Replacing residues in a minibinder against TsaB

The target is TsaB, the dimerization subunit of the tRNA threonylcarbamoyltransferase complex, from a Chloroflexota bacterium: MYLVIDTSTRHGAVGLWRDGALAQRLTWASPHNHTSELMPAVEAVLESAGAAPSDIRGIAVAHGPGGFSALRAGLGVAKGLAFALSVPAVGVSTLEATAYPHRDAGYPVCAVIEAGRELVAWARFASTDGGWARRKPDRVTPLDRLLAAAGRHTLFCGEGAVVHADALREAMGRRAHFAADDAPADRLAGVAELGARLLDRGEGTSPGDVQPHYGRPPTITRAKPPKAPRKGPGARTRQER

The starting binder has 76 residues: DEVLKEFIEPLKSFRRIVSGAGNEEALEIIDTLIKLAENGNLPDVKKKLIKTPNHKHPFPKEFAEFFMELFEFIFQ

In silico complex, binder last:
């Protein structure tokens, strides 16, 4: 059984991966970067599953991009529990985990999350003859850069796709497709499946050395949001390590 | 006091989860941090979390990172 953690955004989630499925999950929204919600949530999913902490054989955690402080909360808990329970831990890309549940959509998939300061974090993925793959490195940019990069029929997913749906439809017309429902629960399922594969392969050989995955250099500047009617929560993406 | 409880409750929750794992080093560290925090001795909590310059770190690195991040968020 694996413990699965995602605190990439203000929407946090934990779950238990058992028997090839996400057996239990709990989600929340946090105005305080998950510091008070996360450990009680881990206890709650274990209790709901009738599972003991000793049943945990590994930990998968979303390691970014995402809100800097929010990511540190999830990474810190994952590392601390992995040490104390003597189990491996692995990091999973937040954007890949967001996109992965939609891999069979028949289009390239673009995961989009809010990155604070009017920026979006986004990446594009596609199924090819060689399987599911990331097309380009993660981007943290103003929305305009995402709109300029989109040229084909694309499925958009993640919290940023919900917030910016009108701008994406205006720019792309019928070429913009949207995941039916989103939510932190879908990303958690992506973290669980991708993380479980890594853990099953023994890729957690250095569990305590899981680090935040920051995108580009720390000089990332403010976004320019010409058309967004609302802004997401205060999640921020930073590069400090 | 209320801010201090926001630090202590996650520590106690963590301790409950790991108490049966047989990692006595982890339990000693957690119990030390809880005791210092309950006594209001925040400078000593911070000292236990900071890596020293010599090869004898007071905790494993992974363990210290979690508690330092929690400490800095709550007591900033």
């Amino acid at each position: 059984m694996y413990l699965v953690i995602d605190t990439s955004t203000r929407h946090g989630a934990v779950g238990l991966w058992r028997d090839g499925a996400l057996a239990q999950r709990l989600t929340w929204a946090s105005p305080h970067n998950h510091t008070s919600e996360l450990m009680p949530a881990v206890e709650a999913v274990l209790e709901s599953a009738g599972a003991a902490p000793s049943d945990i054989r590994g930990i998968a955690v979303a390691h970014g991009p995402g809100g800097f402080s929010a990511l540190r909360a999830g990474l810190g808990v994952a590392k601390g529990l992995a040490f104390a329970l003597s189990v491996p831990a692995v990091g999973v890309s937040t954007l890949e985990a967001t996109a992965y549940p939609h891999r069979d959509a028949g289009y390239p998939v673009c995961a989009v999350i809010e990155a604070g300061r009017e920026l979006v974090a986004w990446a594009r993925f596609a199924s090819t003859d060689g399987g599911w793959a990331r097309r380009k490195p993660d981007r943290v940019t103003p929305l305009d850069r995402l709109l300029a990069a989109a040229g084909r029929h694309t499925l958009f997913c993640g919290e940023g796709a919900v917030v910016h749906a009108d701008a994406l439809r205006e720019a792309m017309g019928r070429r913009a497709h949207f995941a039916a429902d989103d939510a932190p629960a879908d990303r958690l399922a992506g973290v669980a499946e991708l993380g479980a594969r890594l853990l099953d392969r023994g890729e957690g050989t250095s569990p305590g050395d899981v680090q935040p995955h920051y995108g580009r250099p720390p000089t990332i500047t403010r976004a320019k949001p010409p058309k967004a009617p609302r802004k997401g929560p205060g999640a921020r993406t930073r590069q400090e390590r | 006091d209320e801010v201090l409880k926001e630090f202590i409750e996650p520590l106690k929750s963590f301790r409950r989860i790991v108490s049966g794992a047989g990692n006595e080093e982890a339990l000693e560290i957690i119990d030390t941090l809880i005791k210092l925090a309950e006594n209001g001795n925040l400078p000593d909590v911070k000292k236990k979390l900071i890596k020293t310059p010599n090869h004898k770190h007071p905790f494993p690195k992974e363990f210290a990172e979690f508690f330092m991040e929690l400490f800095e968020f709550i007591f900033q």

The site is mostly helical, spanning target residues H32 to P53 and R72 to L85. Its surface is largely nonpolar, with charges at E43, R72 and K79. The binder meets it with helices 1 and 4, the start of helix 2 and nearby loops. Nothing here is assayed: all structures and effects on binding are model predictions. Replacements always refer to the binder, and each round builds on the running best.

Round 1. I17N alters a helix 1 isoleucine that rests against target V42, E43 and P53. Computed binding is essentially unchanged, so I17 stays. The asparagine gives up target P53 but hydrogen-bonds to the backbone of target M39, which may offset the lost nonpolar contact.

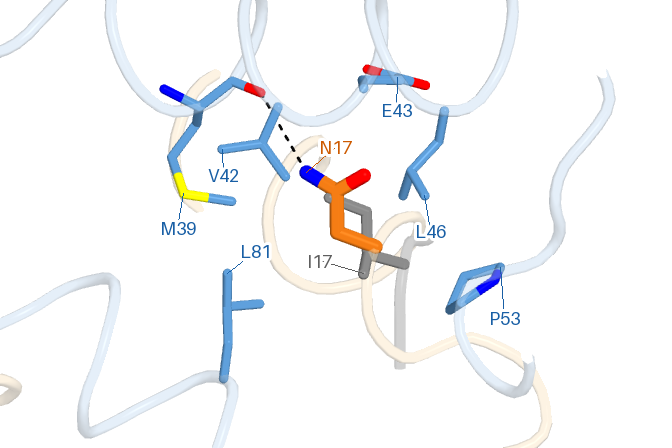
I17N near target M39, V42, E43 and P53, with the old side chain in gray, the new in orange and target residues in blue. Dashes in these pictures mark polar contacts in a single prediction; the text counts only contacts that most of the models share.

Round 2. F66Y adds a hydroxyl to a helix 4 ring that lies against target G76 and V77. Computed binding goes up, and Y66 joins the running best. The tyrosine contacts target T35, M39, A73 and V77 and hydrogen-bonds to the T35 backbone. It probably helps by anchoring the ring while preserving nonpolar packing.

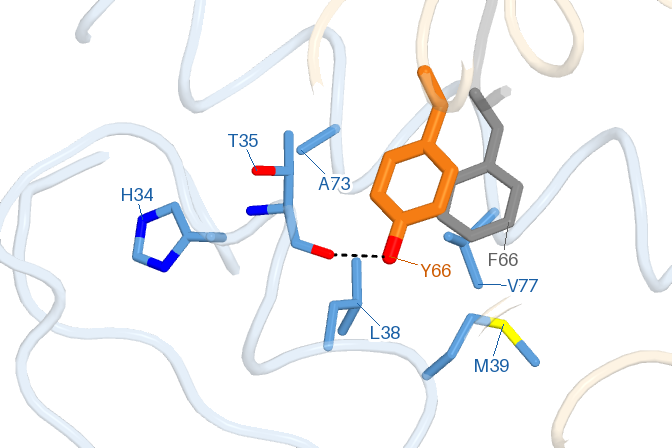
F66Y among target T35, M39, A73 and V77.

Round 3. P10A+E25D changes a helix 1 proline touching target M39 and a helix 2 glutamate grazing target F83. The result is a predicted loss, and both are dropped. A10 only brushes M39, and D25 has no lasting contact. Smaller side chains may cover the site less well, though either could be responsible.

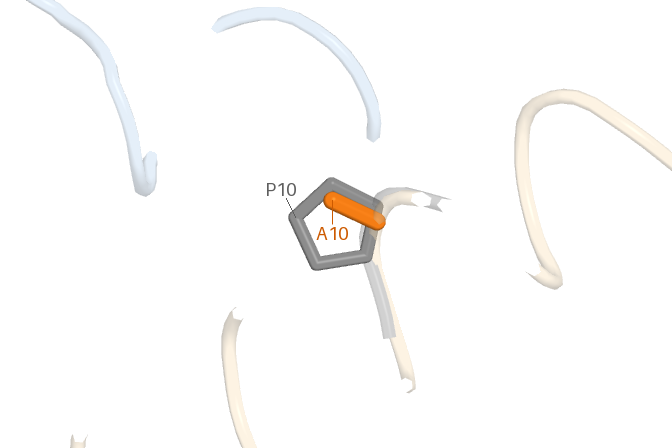
P10A, with no target residue near enough to be shown.

Round 4. E62Q neutralizes a helix 4 glutamate that forms a salt bridge with target K79. Predicted binding is weaker, so E62 remains. Glutamine still touches the lysine but cannot pair charges with it, a likely cause of the loss. Binder P60 also loses touch with target K79 and F83.

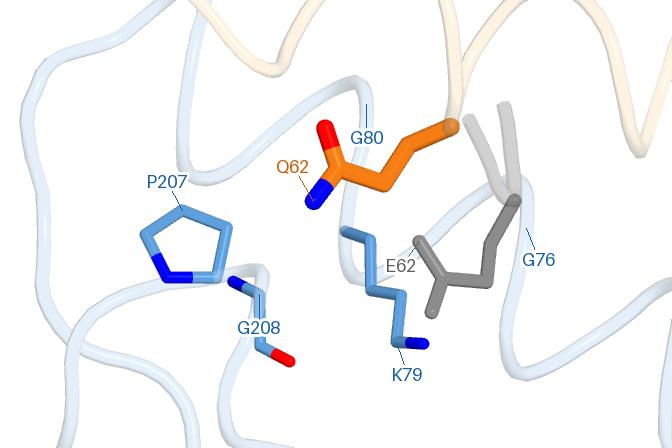
E62Q beside target G76, K79 and G80.

Round 5. S13Y+E65Y replaces a helix 1 serine, hydrogen-bonded to target E43 and the M39 backbone, and a helix 4 glutamate paired with target R72. Computed binding goes down, and neither is kept. Y13 lies against target M39, P40 and E43, and Y65 against target R72. This packing apparently fails to repay the lost hydrogen bonds and salt bridge.

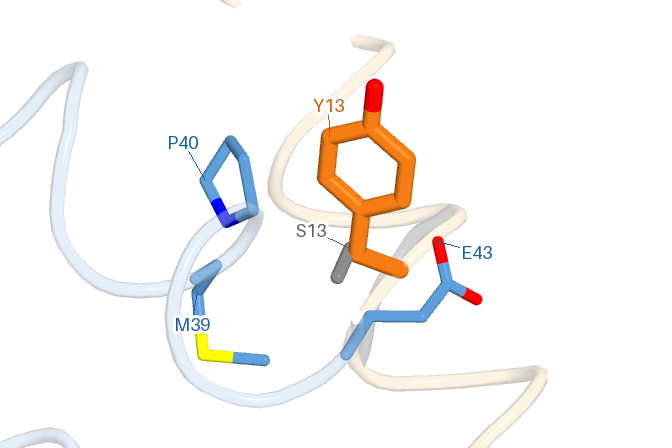
S13Y with target M39, P40 and E43.

Round 6. E9R+E72R reverses two charges: binder E9, in helix 1, sits near the similarly charged target E43, while binder E72, in helix 4, has no stable contact. The pair brings a predicted gain and is carried forward. R9 reaches target P40, binder R72 stays clear of the target, and binder E69 loses its salt bridge to target R72. Relief of repulsion at position 9 is plausible, but neither replacement is tested alone.

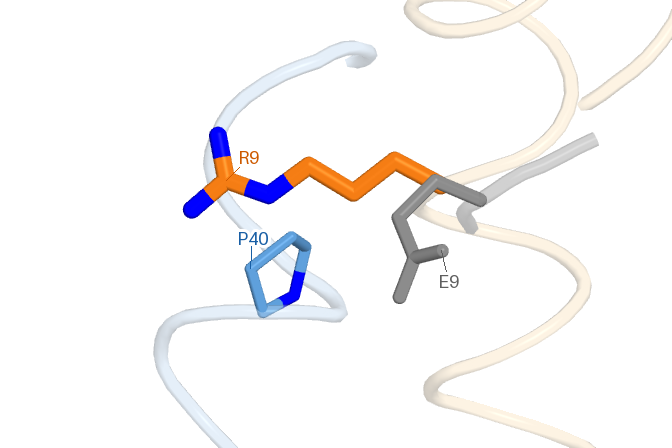
E9R next to target P40.

Round 7. R9I+E25F exchanges the arginine on target P40 and the glutamate at the edge of target F83 for nonpolar residues. Predicted binding weakens, leaving the running best unchanged. F25 settles against F83, but I9 makes no lasting contact. Losing the arginine's reach and charge may outweigh the added ring.

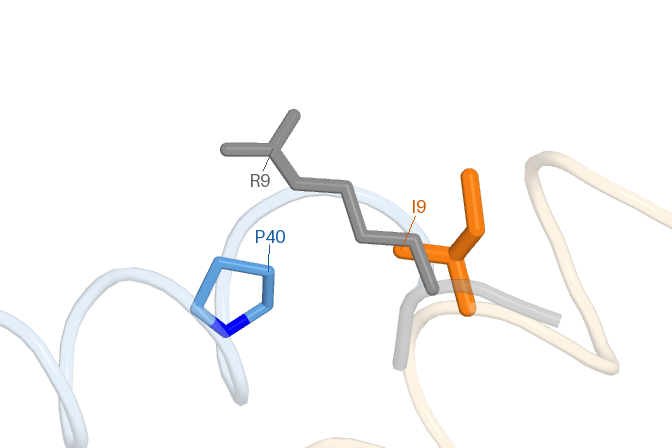
R9I and target P40.

Round 8. L70Q puts an amide in place of a helix 4 leucine touching target T35. A large predicted loss follows, and L70 is retained. Glutamine touches T35 too, so the contacts explain little. Burying a polar group without a hydrogen-bond partner could be the cost.

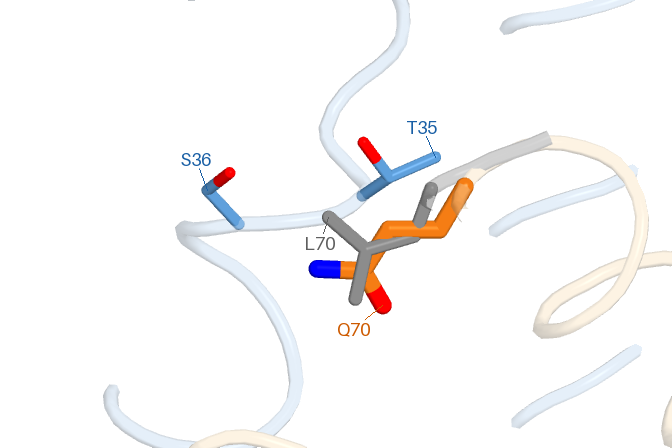
L70Q beside target T35 and S36.

Round 9. P58Y+F63S alters a loop proline that skims target F83 and a helix 4 phenylalanine covering target G76, V77 and G80. Computed binding drops, and the pair is discarded. The binder shifts, Y58 finds no regular partner, S63 touches F83 instead of the old patch, and binder E62 loses its salt bridge. Glycines leave room on a helix surface, which serine is probably too small to fill.

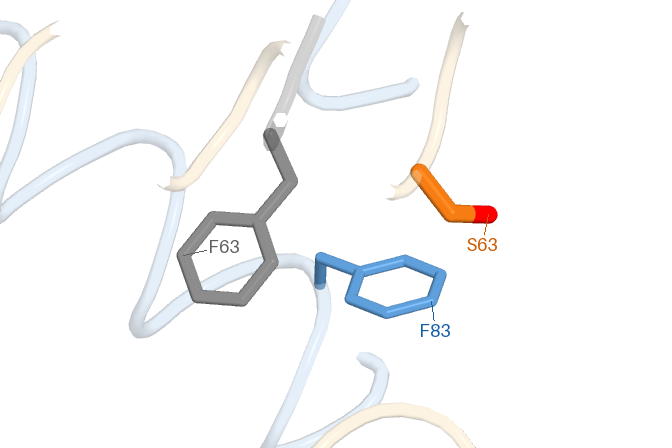
F63S with target F83.

Round 10. S13I+F63I replaces the serine bonded to target E43 and the ring over target G76, V77 and G80. Predicted binding holds about level, and the running best stands. I13 trades the hydrogen bond for contact with target P40, while I63 covers the same patch as phenylalanine. Position 63 may therefore need nonpolar bulk more than an aromatic ring.

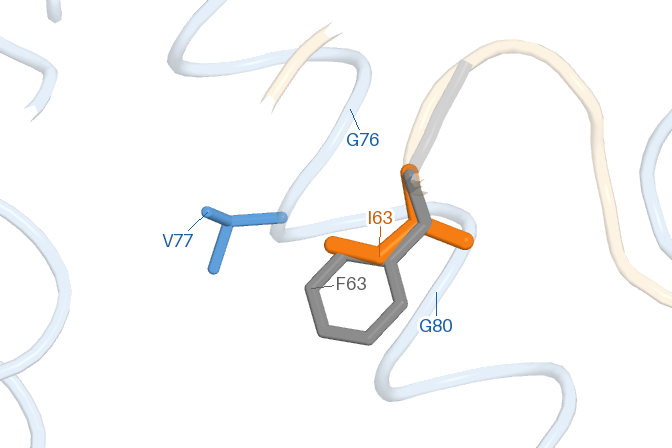
F63I against target G76, V77 and G80.

Round 11. N23V+E25F changes a loop asparagine that hydrogen-bonds to the backbone of target F83, along with the glutamate grazing that residue. Computed binding goes down, so both are set aside. V23 makes a backbone hydrogen bond with target A84, and F25 again meets F83. Binder I17 and A21 lose target P53 and L85, respectively, suggesting that the neighboring packing is disturbed.

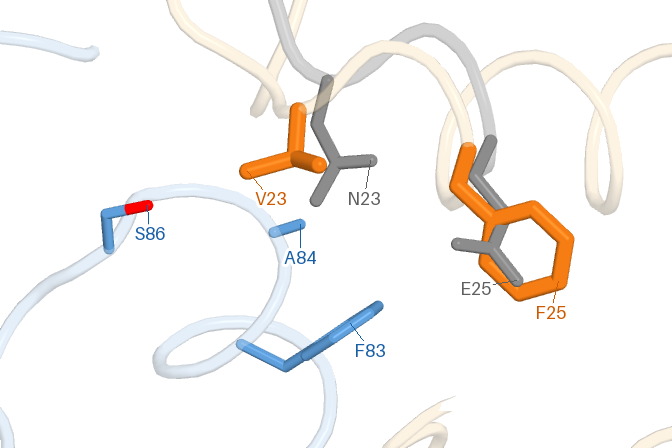
N23V+E25F near target F83, A84 and S86.

Round 12. M68Y replaces a helix 4 methionine with no regular target contact. Predicted binding is weaker, and M68 stays for this round. The tyrosine also makes no lasting contact, and although binder E69 loses target T35, the interface offers no clear explanation.

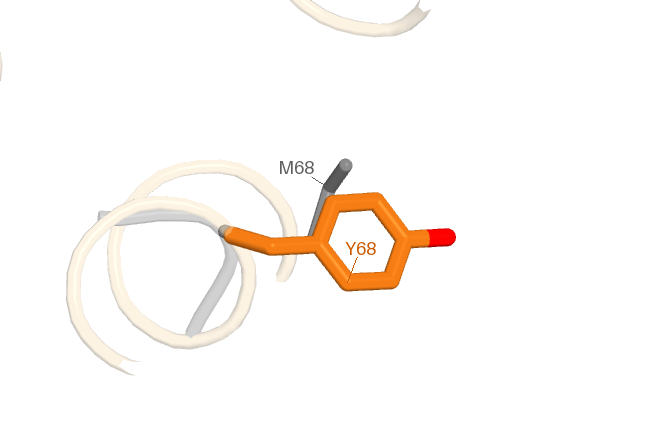
M68Y, with no target residue within drawing range.

Round 13. E6L+E62D changes a helix 1 glutamate brushing target S36 and shortens the one paired with target K79. The outcome is a predicted loss, and neither is adopted. L6 has no stable contact, while D62 keeps the salt bridge and binder P60 loses target F83. Side-chain length may matter alongside charge at 62, unless the fault lies with E6L.

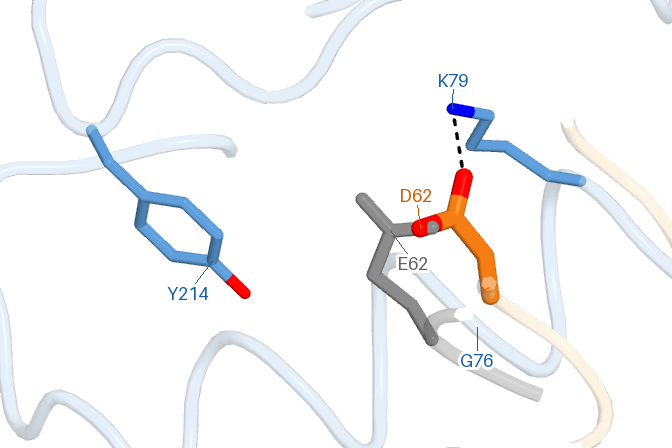
E62D near target G76, K79 and Y214.

Round 14. P58K+M68Y replaces the loop proline skimming target F83 and the methionine that lacks a target partner. Computed binding goes up, and both enter the running best. K58 lies against F83, as binder N23 and E25 now do, while Y68 remains out of contact. Since M68Y alone gives a predicted loss, the gain probably comes from P58K or the combination, perhaps through lysine's long carbon chain resting on the ring.

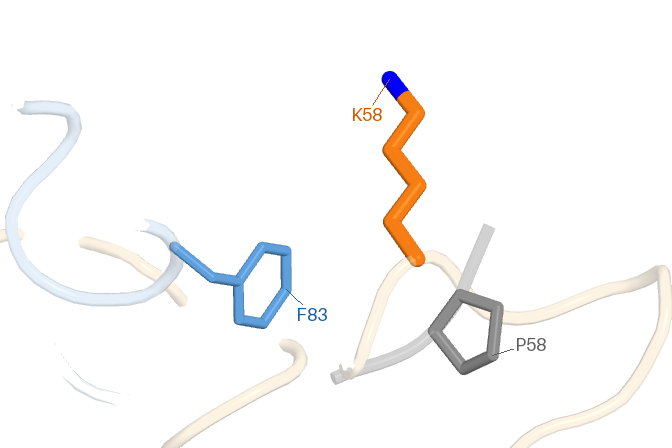
P58K beside target F83.

Round 15. F59S+E62H removes a loop phenylalanine touching target F83 and the glutamate paired with target K79. Predicted binding is far weaker, and both are rejected. The binder shifts position, and neither new residue keeps a stable contact. Losing ring packing and a salt bridge together probably unseats this side of the interface.

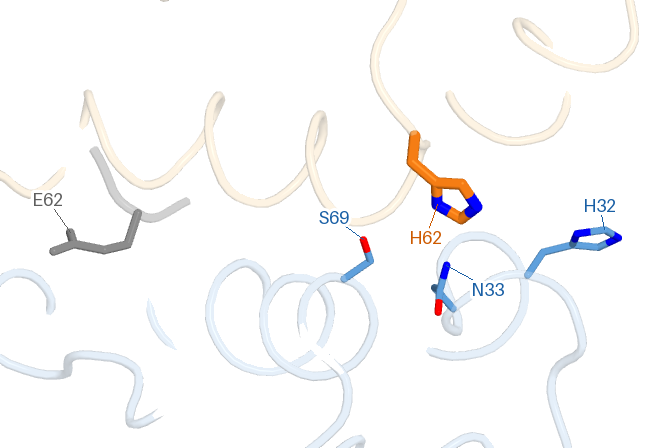
E62H with target H32, N33 and S69.

Round 16. S13I, now alone, replaces the serine that touches target M39 and hydrogen-bonds to E43. Computed binding falls, so S13 is kept. Isoleucine adds target P40 but forfeits the hydrogen bond, and binder N23 and K58 lose their packing with target F83. The hydroxyl seems useful, although the level result of round 10 suggests that its value depends on the rest of the binder.

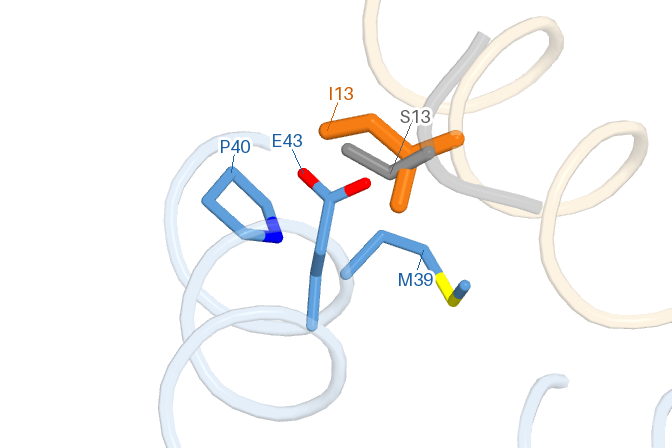
S13I against target M39, P40 and E43.

Round 17. F73D+Q76N changes a helix 4 phenylalanine resting on target H32 and the terminal glutamine, which has no steady partner. The predicted loss is large, and neither is carried forward. In a shifted pose, D73 hydrogen-bonds to target N33 and forms a salt bridge with target R72, while N76 stays free. Binder R9 and P10 leave target P40, so the new polar contacts may come at the expense of the wider fit.

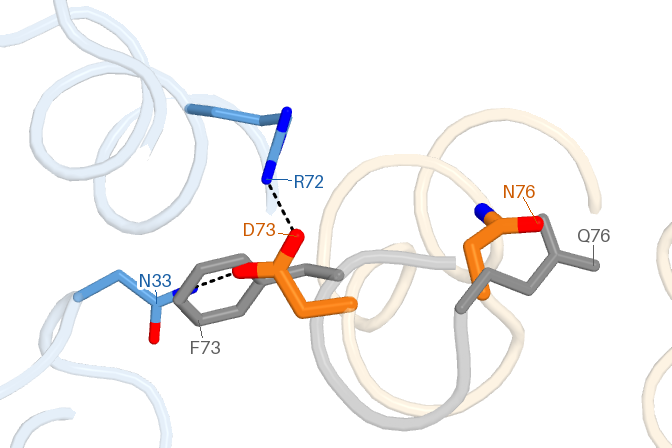
F73D+Q76N with target N33 and R72.

The best design overall is that of round 14, carrying E9R+P58K+F66Y+M68Y+E72R. Its predicted binding is far stronger than at the start, and its interface is modelled with confidence.

Final sequence: DEVLKEFIRPLKSFRRIVSGAGNEEALEIIDTLIKLAENGNLPDVKKKLIKTPNHKHKFPKEFAEYFYELFRFIFQ

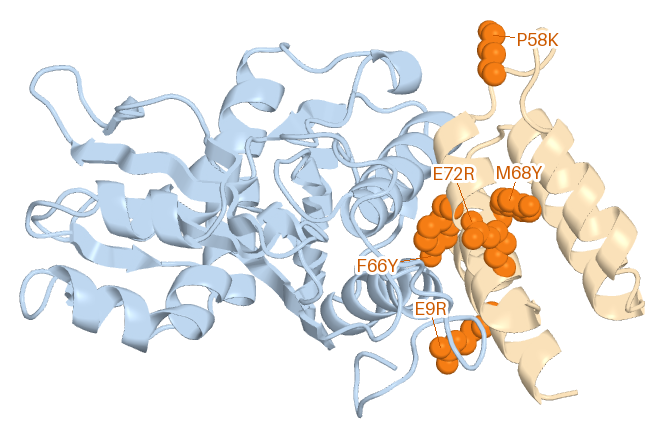
The final complex, with the target in pale blue, the binder in pale orange and side chains that differ from the start as orange spheres.

The predictions favor a nonpolar center with well-placed polar anchors. Binder Y66 combines ring packing with hydrogen bonds to the backbone of target T35 and M39. Leucine suits position 70, against target T35, and a bulky nonpolar residue suits 63, over target G76 and G80. Binder F14 and V18, never varied, cover the region around target A84, while I17 nearby tolerates asparagine. On evidence from paired replacements, the models also prefer binder N23, K58 and F59 around target F83, and F73 on target H32.

Among the polar contacts, the predictions favor glutamate at binder 62 for target K79 and serine at 13 for target E43, with less certain support for arginine at 9. Binder R16 and E65 complete the charge pairing with target E43 and R72. They argue against putting small or polar side chains at 59, 63, 70 or 73, giving up salt bridges for bulk, and assuming that an extra contact means stronger computed binding.